The site on this DUF4031 domain-containing protein from Pseudomonadota posed a mixed chemical problem. An arginine-rich helix lay near aromatic and methionine side chains, so a binder had to accommodate both positive charge and nonpolar surface. All structures and binding outcomes here were computed, not measured.

Target sequence: MSVYVDSANIPFRNTLMCHMVADSEEELHAMATSLGMERRWHQKPGTHHSHYDIPIAKKAAALRLGAIEVSRRQLALFLRQRRKALSLDAS

Starting 91-residue minibinder: MDDDDDEEELLYELALMQYDVDDDEVKEDRSAFVEAVAAMEALAEEAAADDEDDLDDDDWEAWMRYKKRLRRKALRKYRAKLRRKRRRRRL

Predicted starting complex, target first:
Amino acid sequence: MSVYVDSANIPFRNTLMCHMVADSEEELHAMATSLGMERRWHQKPGTHHSHYDIPIAKKAAALRLGAIEVSRRQLALFLRQRRKALSLDAS
Amino acid sequence: MDDDDDEEELLYELALMQYDVDDDEVKEDRSAFVEAVAAMEALAEEAAADDEDDLDDDDWEAWMRYKKRLRRKALRKYRAKLRRKRRRRRL
Repeated sequence: MSVYVDSANIPFRNTLMCHMVADSEEELHAMATSLGMERRWHQKPGTHHSHYDIPIAKKAAALRLGAIEVSRRQLALFLRQRRKALSLDAS
Repeated sequence: MDDDDDEEELLYELALMQYDVDDDEVKEDRSAFVEAVAAMEALAEEAAADDEDDLDDDDWEAWMRYKKRLRRKALRKYRAKLRRKRRRRRL
């Protein structure tokens, strides 16, 4: 349903990095492909931390494509809910 | 009423994402992990941009190595803190 980009600004070399998560891995990968990212950069596949790290230059493109910018608190709440949901699903 | 400290739990979720750590790796004592990360952030409060120019194509591999280093450092500090708490067990 939705793709989210957070407000992290992690310094790395000449850029700042942030995180991109989504409600499903299908939506996550579709957005990543639209941003020109390679699948091998996908982090933590199959877990509640499934995400991409993206430079802030790609964040603007993601927002134009419909991603939603979230605050640190909103991201934390999203991750907590996803962790709890996967915990319930693990038999 | 859930018995969670919302602020600490939110900090925990953010730390897991920031340091690329899984809940399973630190859920024995989540508070110890939050404390370990807070100490690391106090030390790196100002990451002066003492960066070298870099290559675009090689940036992703360098980023992955950097994340691995940060993740190892965070886990090492967590384990050290966990051992200290176990040794000081109250009563």

The binder's first helix lay against the arginine-rich helix, while its third covered the target's Phe12, Met17 and Trp41. Substitutions always refer to the binder.

## Round 1

Leu14Arg + Ala47Arg + Glu61Ser replaced a first-helix leucine resting on target Arg72, Leu75 and Ala76, plus two peripheral residues. With these substitutions, predicted binding stayed put. The new Arg14 kept only target Arg72, a like charge, so losing the leucine's packing seemed tolerable in this combination.

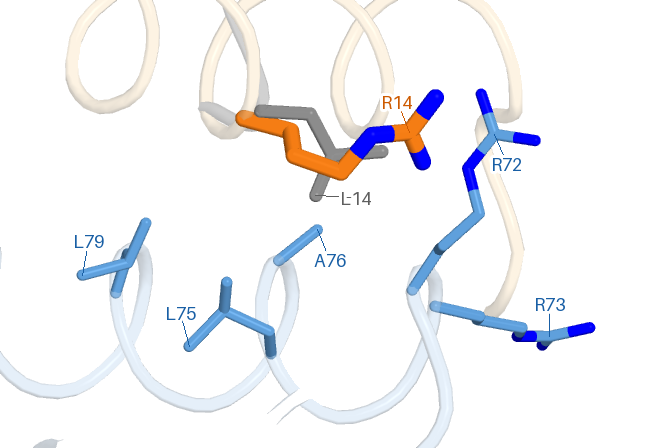
Leu14Arg near target Arg72, Leu75 and Ala76, with the old side chain gray, the new one orange and target residues blue. The close-ups each come from a single predicted structure, whose polar contacts are dashed; some don't hold up in repeat predictions, and the text doesn't count them.

## Round 2

Glu13Pro + Leu14Glu changed that leucine and its neighbor, which lay against target Ala76, Leu79 and Arg80 and formed a salt bridge with Arg83. Compared with the current lead, the variant showed a large loss of predicted affinity. No reliable pose emerged. Proline lacks a backbone NH and may have disrupted the helix, besides removing the salt bridge.

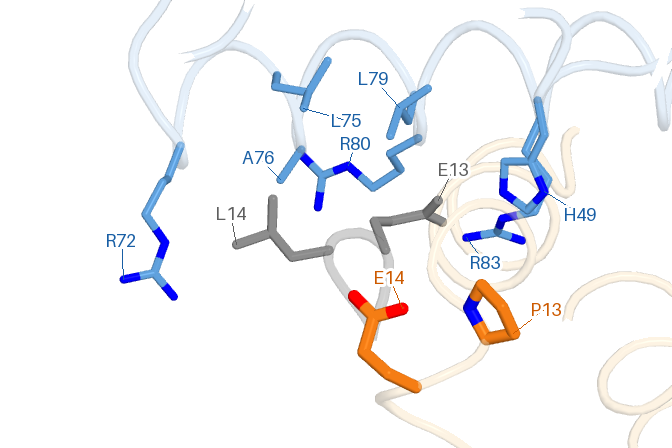
Glu13Pro + Leu14Glu laid onto the earlier pose, near target Arg72, Ala76 and Arg83.

## Round 3

Glu13Gln + Leu14Lys + Ala62Ile altered the same pair and a third-helix alanine grazing target Phe12 and Arg13. The modelled association was weaker than the current lead's. Ile62 reached target Phe12, but Gln13 kept only Ala76, Lys14 sat beside Arg72, and binder Glu9 lost Arg80. Reduced charge complementarity was a plausible cause.

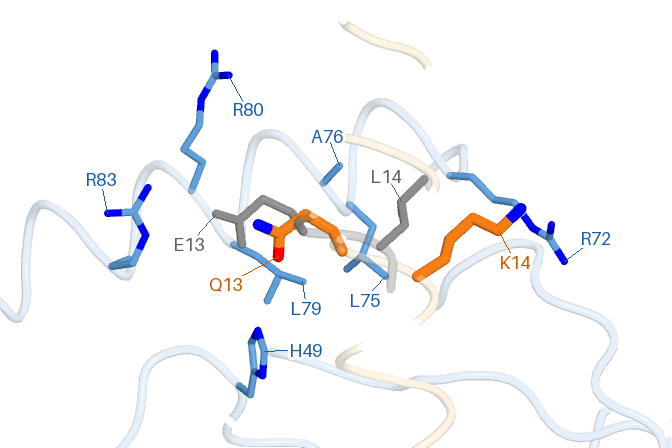
Glu13Gln + Leu14Lys near target Arg72, Ala76, Arg80 and Arg83.

## Round 4

Leu14Met + Asp54Tyr + Lys67Arg changed the leucine again, a loop aspartate without steady contacts, and a third-helix lysine bonded to target Gln43 and Asp53. Predicted binding held level. Met14 settled on target Arg73 and Ala76, preserving nonpolar contact, while Tyr54 found no partner. Arg67 lost the lysine's bonds without evident net cost.

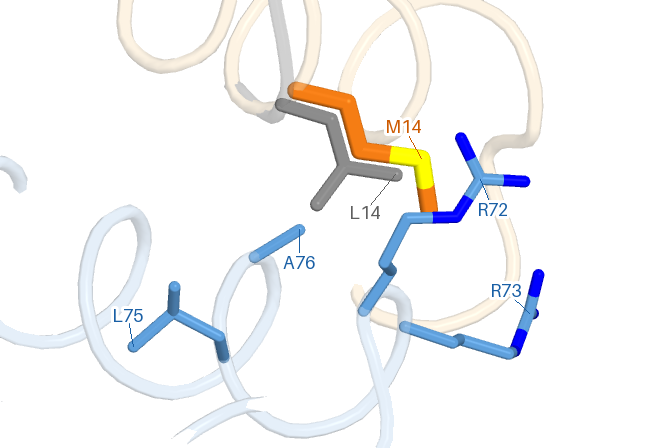
Leu14Met near target Arg72, Arg73 and Ala76.

## Round 5

Met17Thr + Glu61Tyr + Arg71Gln replaced a first-helix methionine touching target His19, His51 and Leu79, a glutamate skimming Arg40 and Trp41, and an arginine near Lys44. Computed affinity was essentially unchanged from the current lead. Thr17 touched only target His49, but Tyr61 hydrogen-bonded to Arg40 and leaned on Trp41, and Gln71 removed a like-charge pairing. Gains and losses may have cancelled.

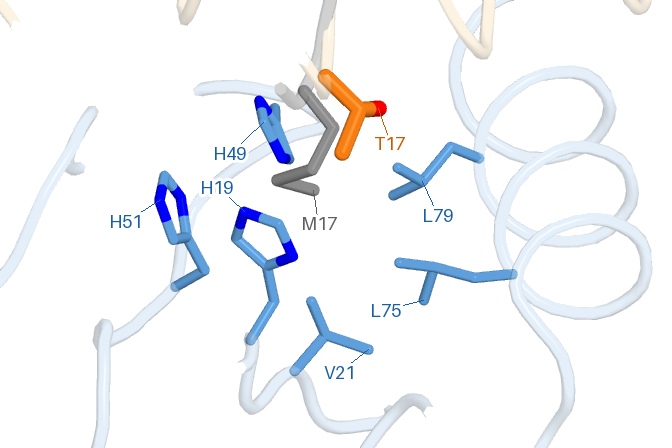
Met17Thr near target His19, His49, His51 and Leu79.

## Round 6

Glu9Thr + Val21Tyr + Asp54Ser removed a first-helix salt bridge to target Arg80 and changed two loop residues with little contact. The predicted association was about as strong as the current lead's. Thr9 hardly reached target Arg80, but binder Asp4 gained a backbone hydrogen bond to it, perhaps compensating.

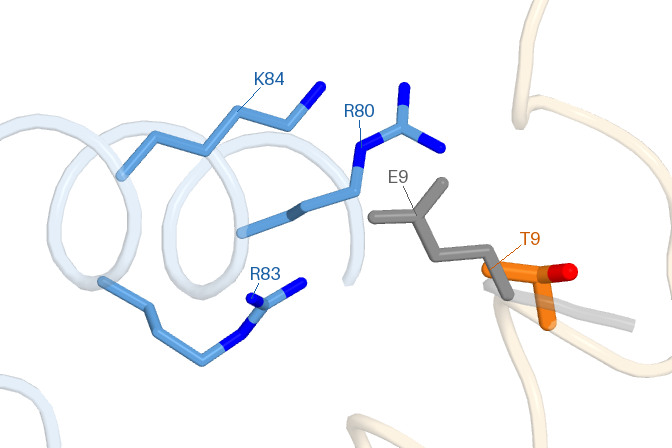
Glu9Thr near target Arg80 and Arg83.

## Round 7

Leu10Trp + Asp54Tyr + Trp63Tyr changed a first-helix leucine on target Arg73, Ala76 and Leu77, the loop aspartate, and a third-helix tryptophan on Ile10, Phe12, Met17 and Asp53. Modelled binding stayed where it was. Trp10 still covered target Arg73 and Ala76. Tyr63 lost target Ile10 but retained the other contacts, including a hydrogen bond to Asp53, suggesting that either polar aromatic suited this spot.

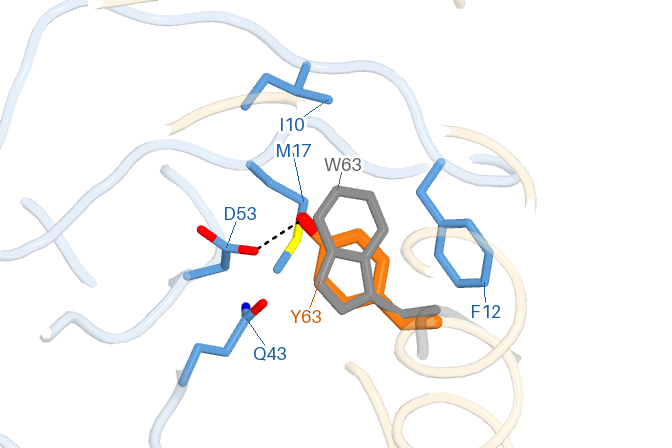
Trp63Tyr among target Ile10, Phe12, Met17 and Asp53.

## Round 8

Leu16Ala + Glu45Met + Ala62Asp changed a first-helix leucine brushing target His49, a second-helix glutamate without steady contacts, and the alanine near Phe12 and Arg13. Against the current lead, the variant gained predicted affinity and was carried forward. Asp62 formed a salt bridge with target Arg13, as did binder Asp23 with Arg83, while Ala16 and Met45 made only glancing contact. The added charge pairs may have helped, though no substitution was isolated.

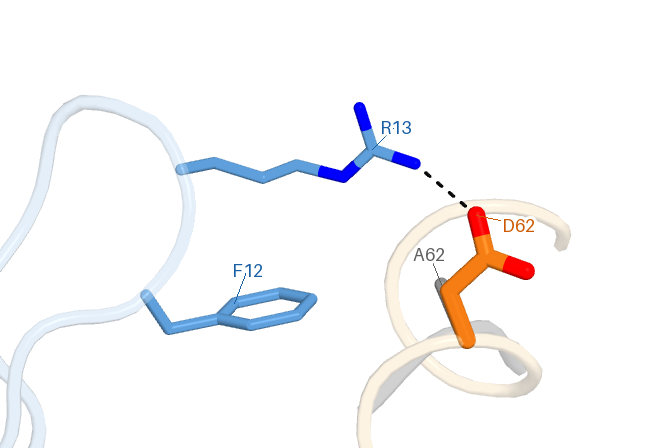
Ala62Asp beside target Phe12 and Arg13.

## Round 9

Leu10Tyr + Glu13His + Asp23Tyr replaced the leucine on the arginine-rich helix and both acids paired with target Arg83. The computed association was weaker than the current lead's. Tyr10 lost target Leu77 and Arg80. His13 kept some packing and Tyr23 hydrogen-bonded to target His48, but neither supplied a negative charge for Arg83, which probably mattered.

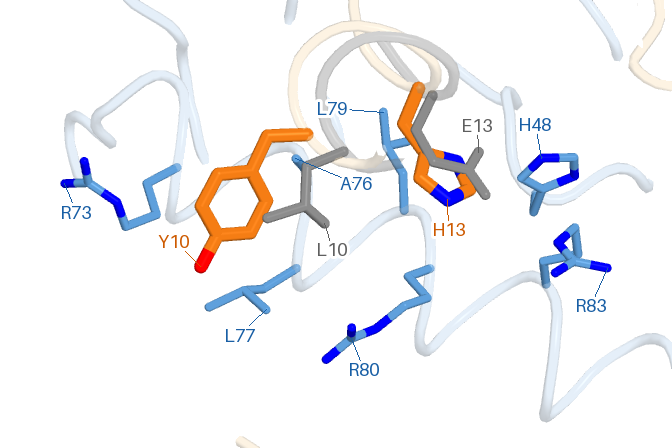
Leu10Tyr + Glu13His near target Arg73, Ala76, Arg80 and Arg83.

## Round 10

Glu13Gln + Met17Pro changed the glutamate bonded to target His48 and Arg83 and the methionine against His19, His49, His51 and Leu79. Predicted binding fell sharply. The pose shifted, leaving Gln13 on target His49 and Pro17 without steady contacts. Since threonine had been tolerated at position 17, helix distortion and the lost charge seemed likelier causes than missing methionine packing.

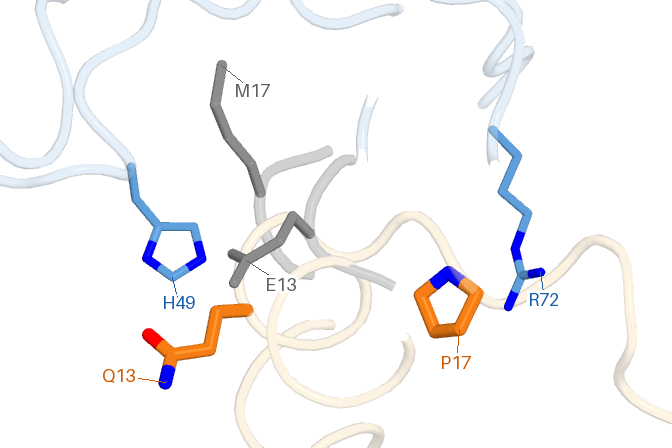
Glu13Gln + Met17Pro near target His49 and Arg72, with the old binder laid onto the new pose.

## Round 11

Ala49Ser + Asp62Ala changed a loop alanine on target Leu16 and removed the aspartate paired with Arg13. Predicted affinity was similar to the current lead's. Both new residues only skimmed the target, and binder Asp51 gained contact with target Asn14. The Asp62 salt bridge thus appeared dispensable here, casting doubt on its role in round 8.

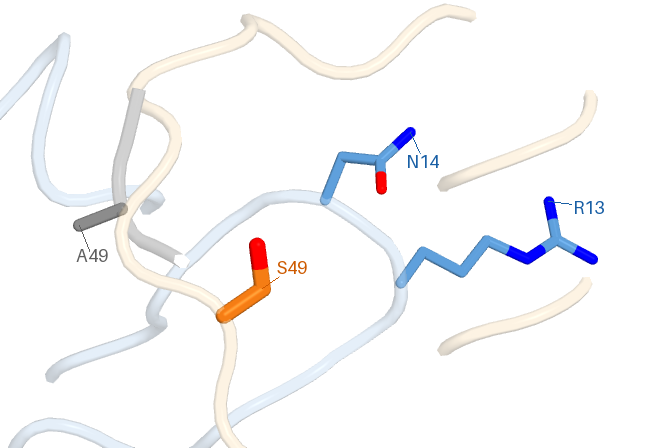
Ala49Ser near target Arg13 and Asn14, with the old binder laid onto the new pose.

## Round 12

Asp6Glu + Asp51Gly + Trp60Met changed a first-helix acid paired with target Arg80, a loop residue grazing Ala57, and a third-helix tryptophan spanning Met17, Met37, Trp41, Asp53 and Pro55. The modelled association was stronger, and this became the current lead. The longer Glu6 reached both target Arg73 and Arg80, while Met60 kept only Met37 and Trp41. Gly51 and binder Asp53 made backbone hydrogen bonds to target Asn14. Glycine's flexibility and the slimmer methionine may have let the loop settle closer.

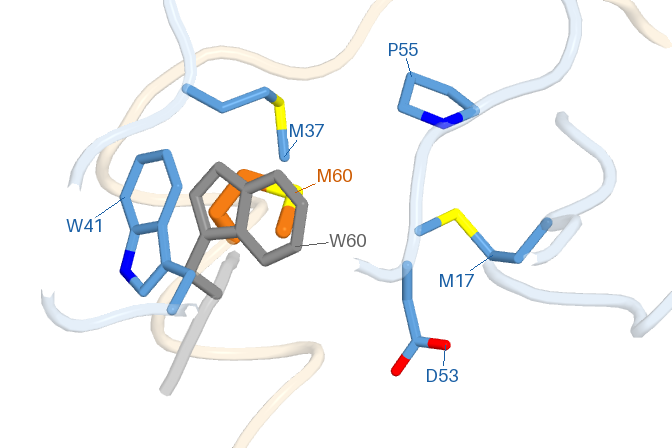
Trp60Met among target Met17, Met37, Trp41 and Pro55.

## Round 13

Ala16Glu + Lys67Arg changed the alanine near target His49 and the lysine bonded to Gln43 and Asp53. Predicted binding barely moved. Glu16 rested on target His49, and this time Arg67 kept both polar bonds, consistent with either base fitting here.

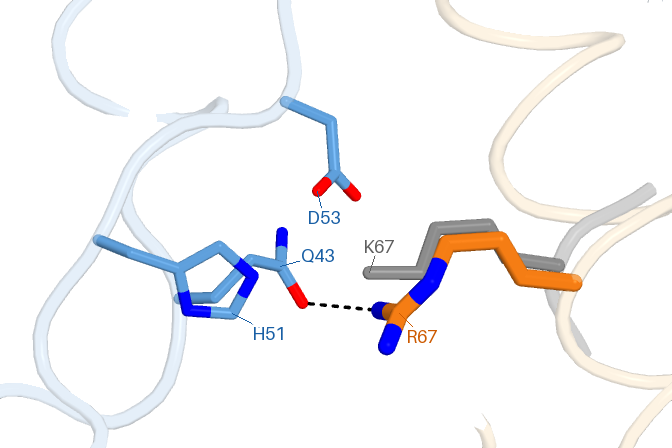
Lys67Arg near target Gln43 and Asp53.

## Round 14

Asp50Gly + Glu61Ala removed a loop acid without steady contacts and a glutamate now bonded to target Arg40 and Trp41. The variant showed higher computed affinity than the current lead and replaced it. Gly50 found no partner and Ala61 just brushed target Trp41, which binder Asp57 now hydrogen-bonded instead. Extra loop freedom or less crowding of acids might have helped, but the contacts alone did not explain the gain.

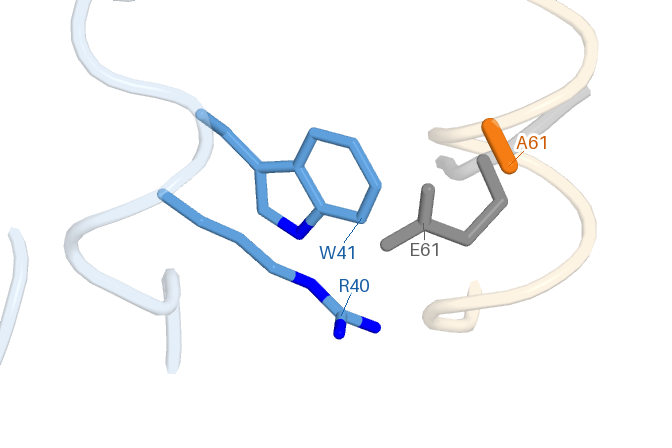
Glu61Ala near target Arg40 and Trp41.

## Round 15

Gln18Glu + Leu55His changed a first-helix glutamine on target Ile10 and a loop leucine now nestled against Phe12, Thr15, Met17 and Pro55. The predicted association was weaker than the current lead's. Glu18 hydrogen-bonded to target His19, but His55 had no steady contact, and binder Glu52 lost target Asn14 and Ile56. The more polar histidine probably anchored the loop poorly on this largely nonpolar patch.

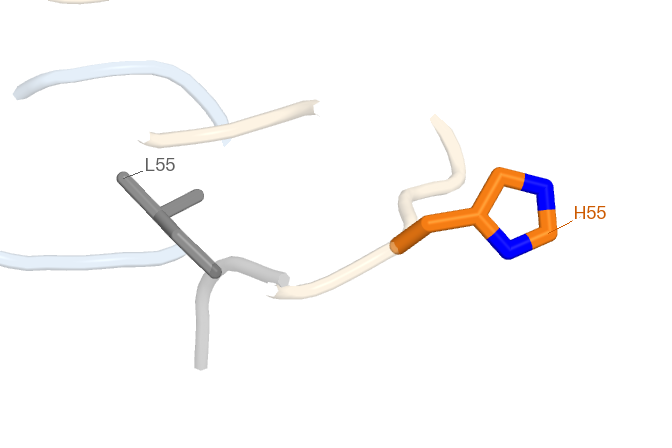
Leu55His, with the old binder laid onto the new pose and no target residue close enough to draw.

## Round 16

Leu14Gln + Gly51Ala changed the leucine on target Arg72, Leu75 and Ala76 and the glycine bonded to Asn14's backbone. Modelled binding went down. Gln14 kept only target Arg72, while Ala51 touched Asn14 and Thr15 without the hydrogen bond. Because Arg14 had shed the same packing with no net penalty, the glycine's loss was a reasonable, unproven suspect.

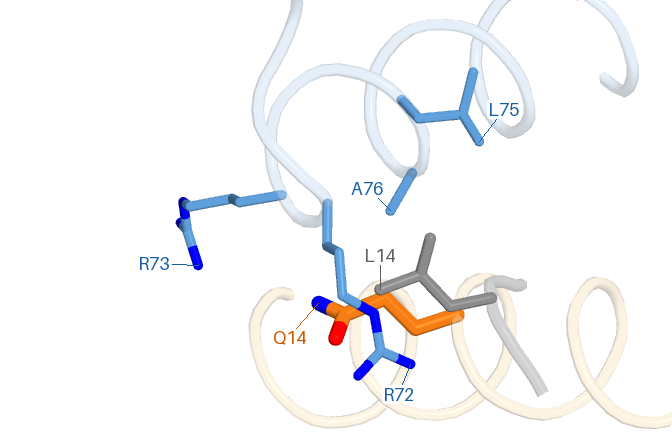
Leu14Gln near target Arg72, Leu75 and Ala76.

## Round 17

Glu13Lys + Leu14Met + Met60Arg replaced the glutamate paired with target Arg83, its neighboring leucine, and the methionine on Met37 and Trp41. Relative to the current lead, predicted affinity dropped steeply. The variant had no dependable pose. Met14 had been tolerated earlier, so the likelier causes were a positive charge facing target Arg83 and another on a nonpolar patch.

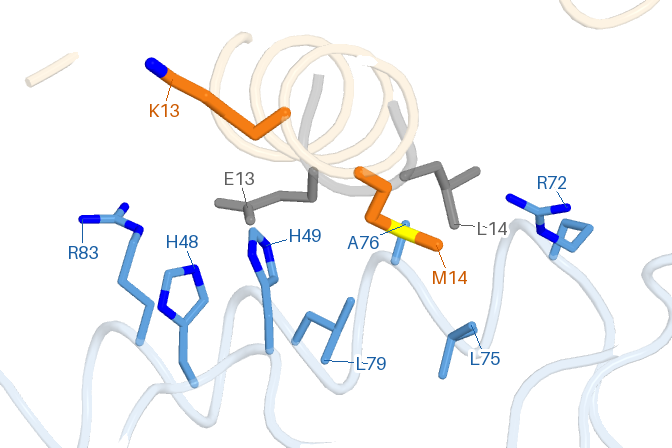
Glu13Lys + Leu14Met near target Arg72, Leu79 and Arg83.

## What the predictions favored

The best design came from round 14 and carried Asp6Glu + Leu16Ala + Glu45Met + Asp50Gly + Asp51Gly + Trp60Met + Glu61Ala + Ala62Asp. Its interface was modelled confidently, and its predicted binding was far better than the starting design's.

Final sequence: MDDDDEEEELLYELAAMQYDVDDDEVKEDRSAFVEAVAAMEALAMEAAAGGEDDLDDDDMADWMRYKKRLRRKALRKYRAKLRRKRRRRRL

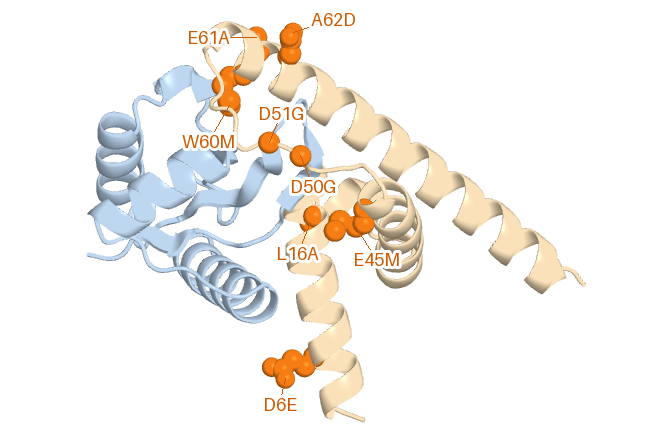
The final complex, with the target pale blue, the binder pale orange and side chains that differ from the start as orange spheres.

The predictions favored an acidic first helix facing target Arg73, Arg80 and Arg83. Binder Glu13 stood out, since every variant lacking it fared worse, although it was never changed alone. Glu6, Glu7 and the more replaceable Glu9 added salt bridges, while binder Leu10 and Leu14 covered target Ala76 and its neighbors.

Elsewhere, the models favored a flexible loop, with binder Gly51 bonding to target Asn14 and a hydrophobic Leu55 on target Phe12 and Met17. The third helix was suited by methionine at 60 against target Met37 and Trp41, tryptophan or tyrosine at 63, and lysine or arginine at 67 near target Asp53. The combinations to avoid put proline in the first helix, removed or reversed the charge at 13, replaced Gly51, or placed polar or charged side chains at 55 or 60.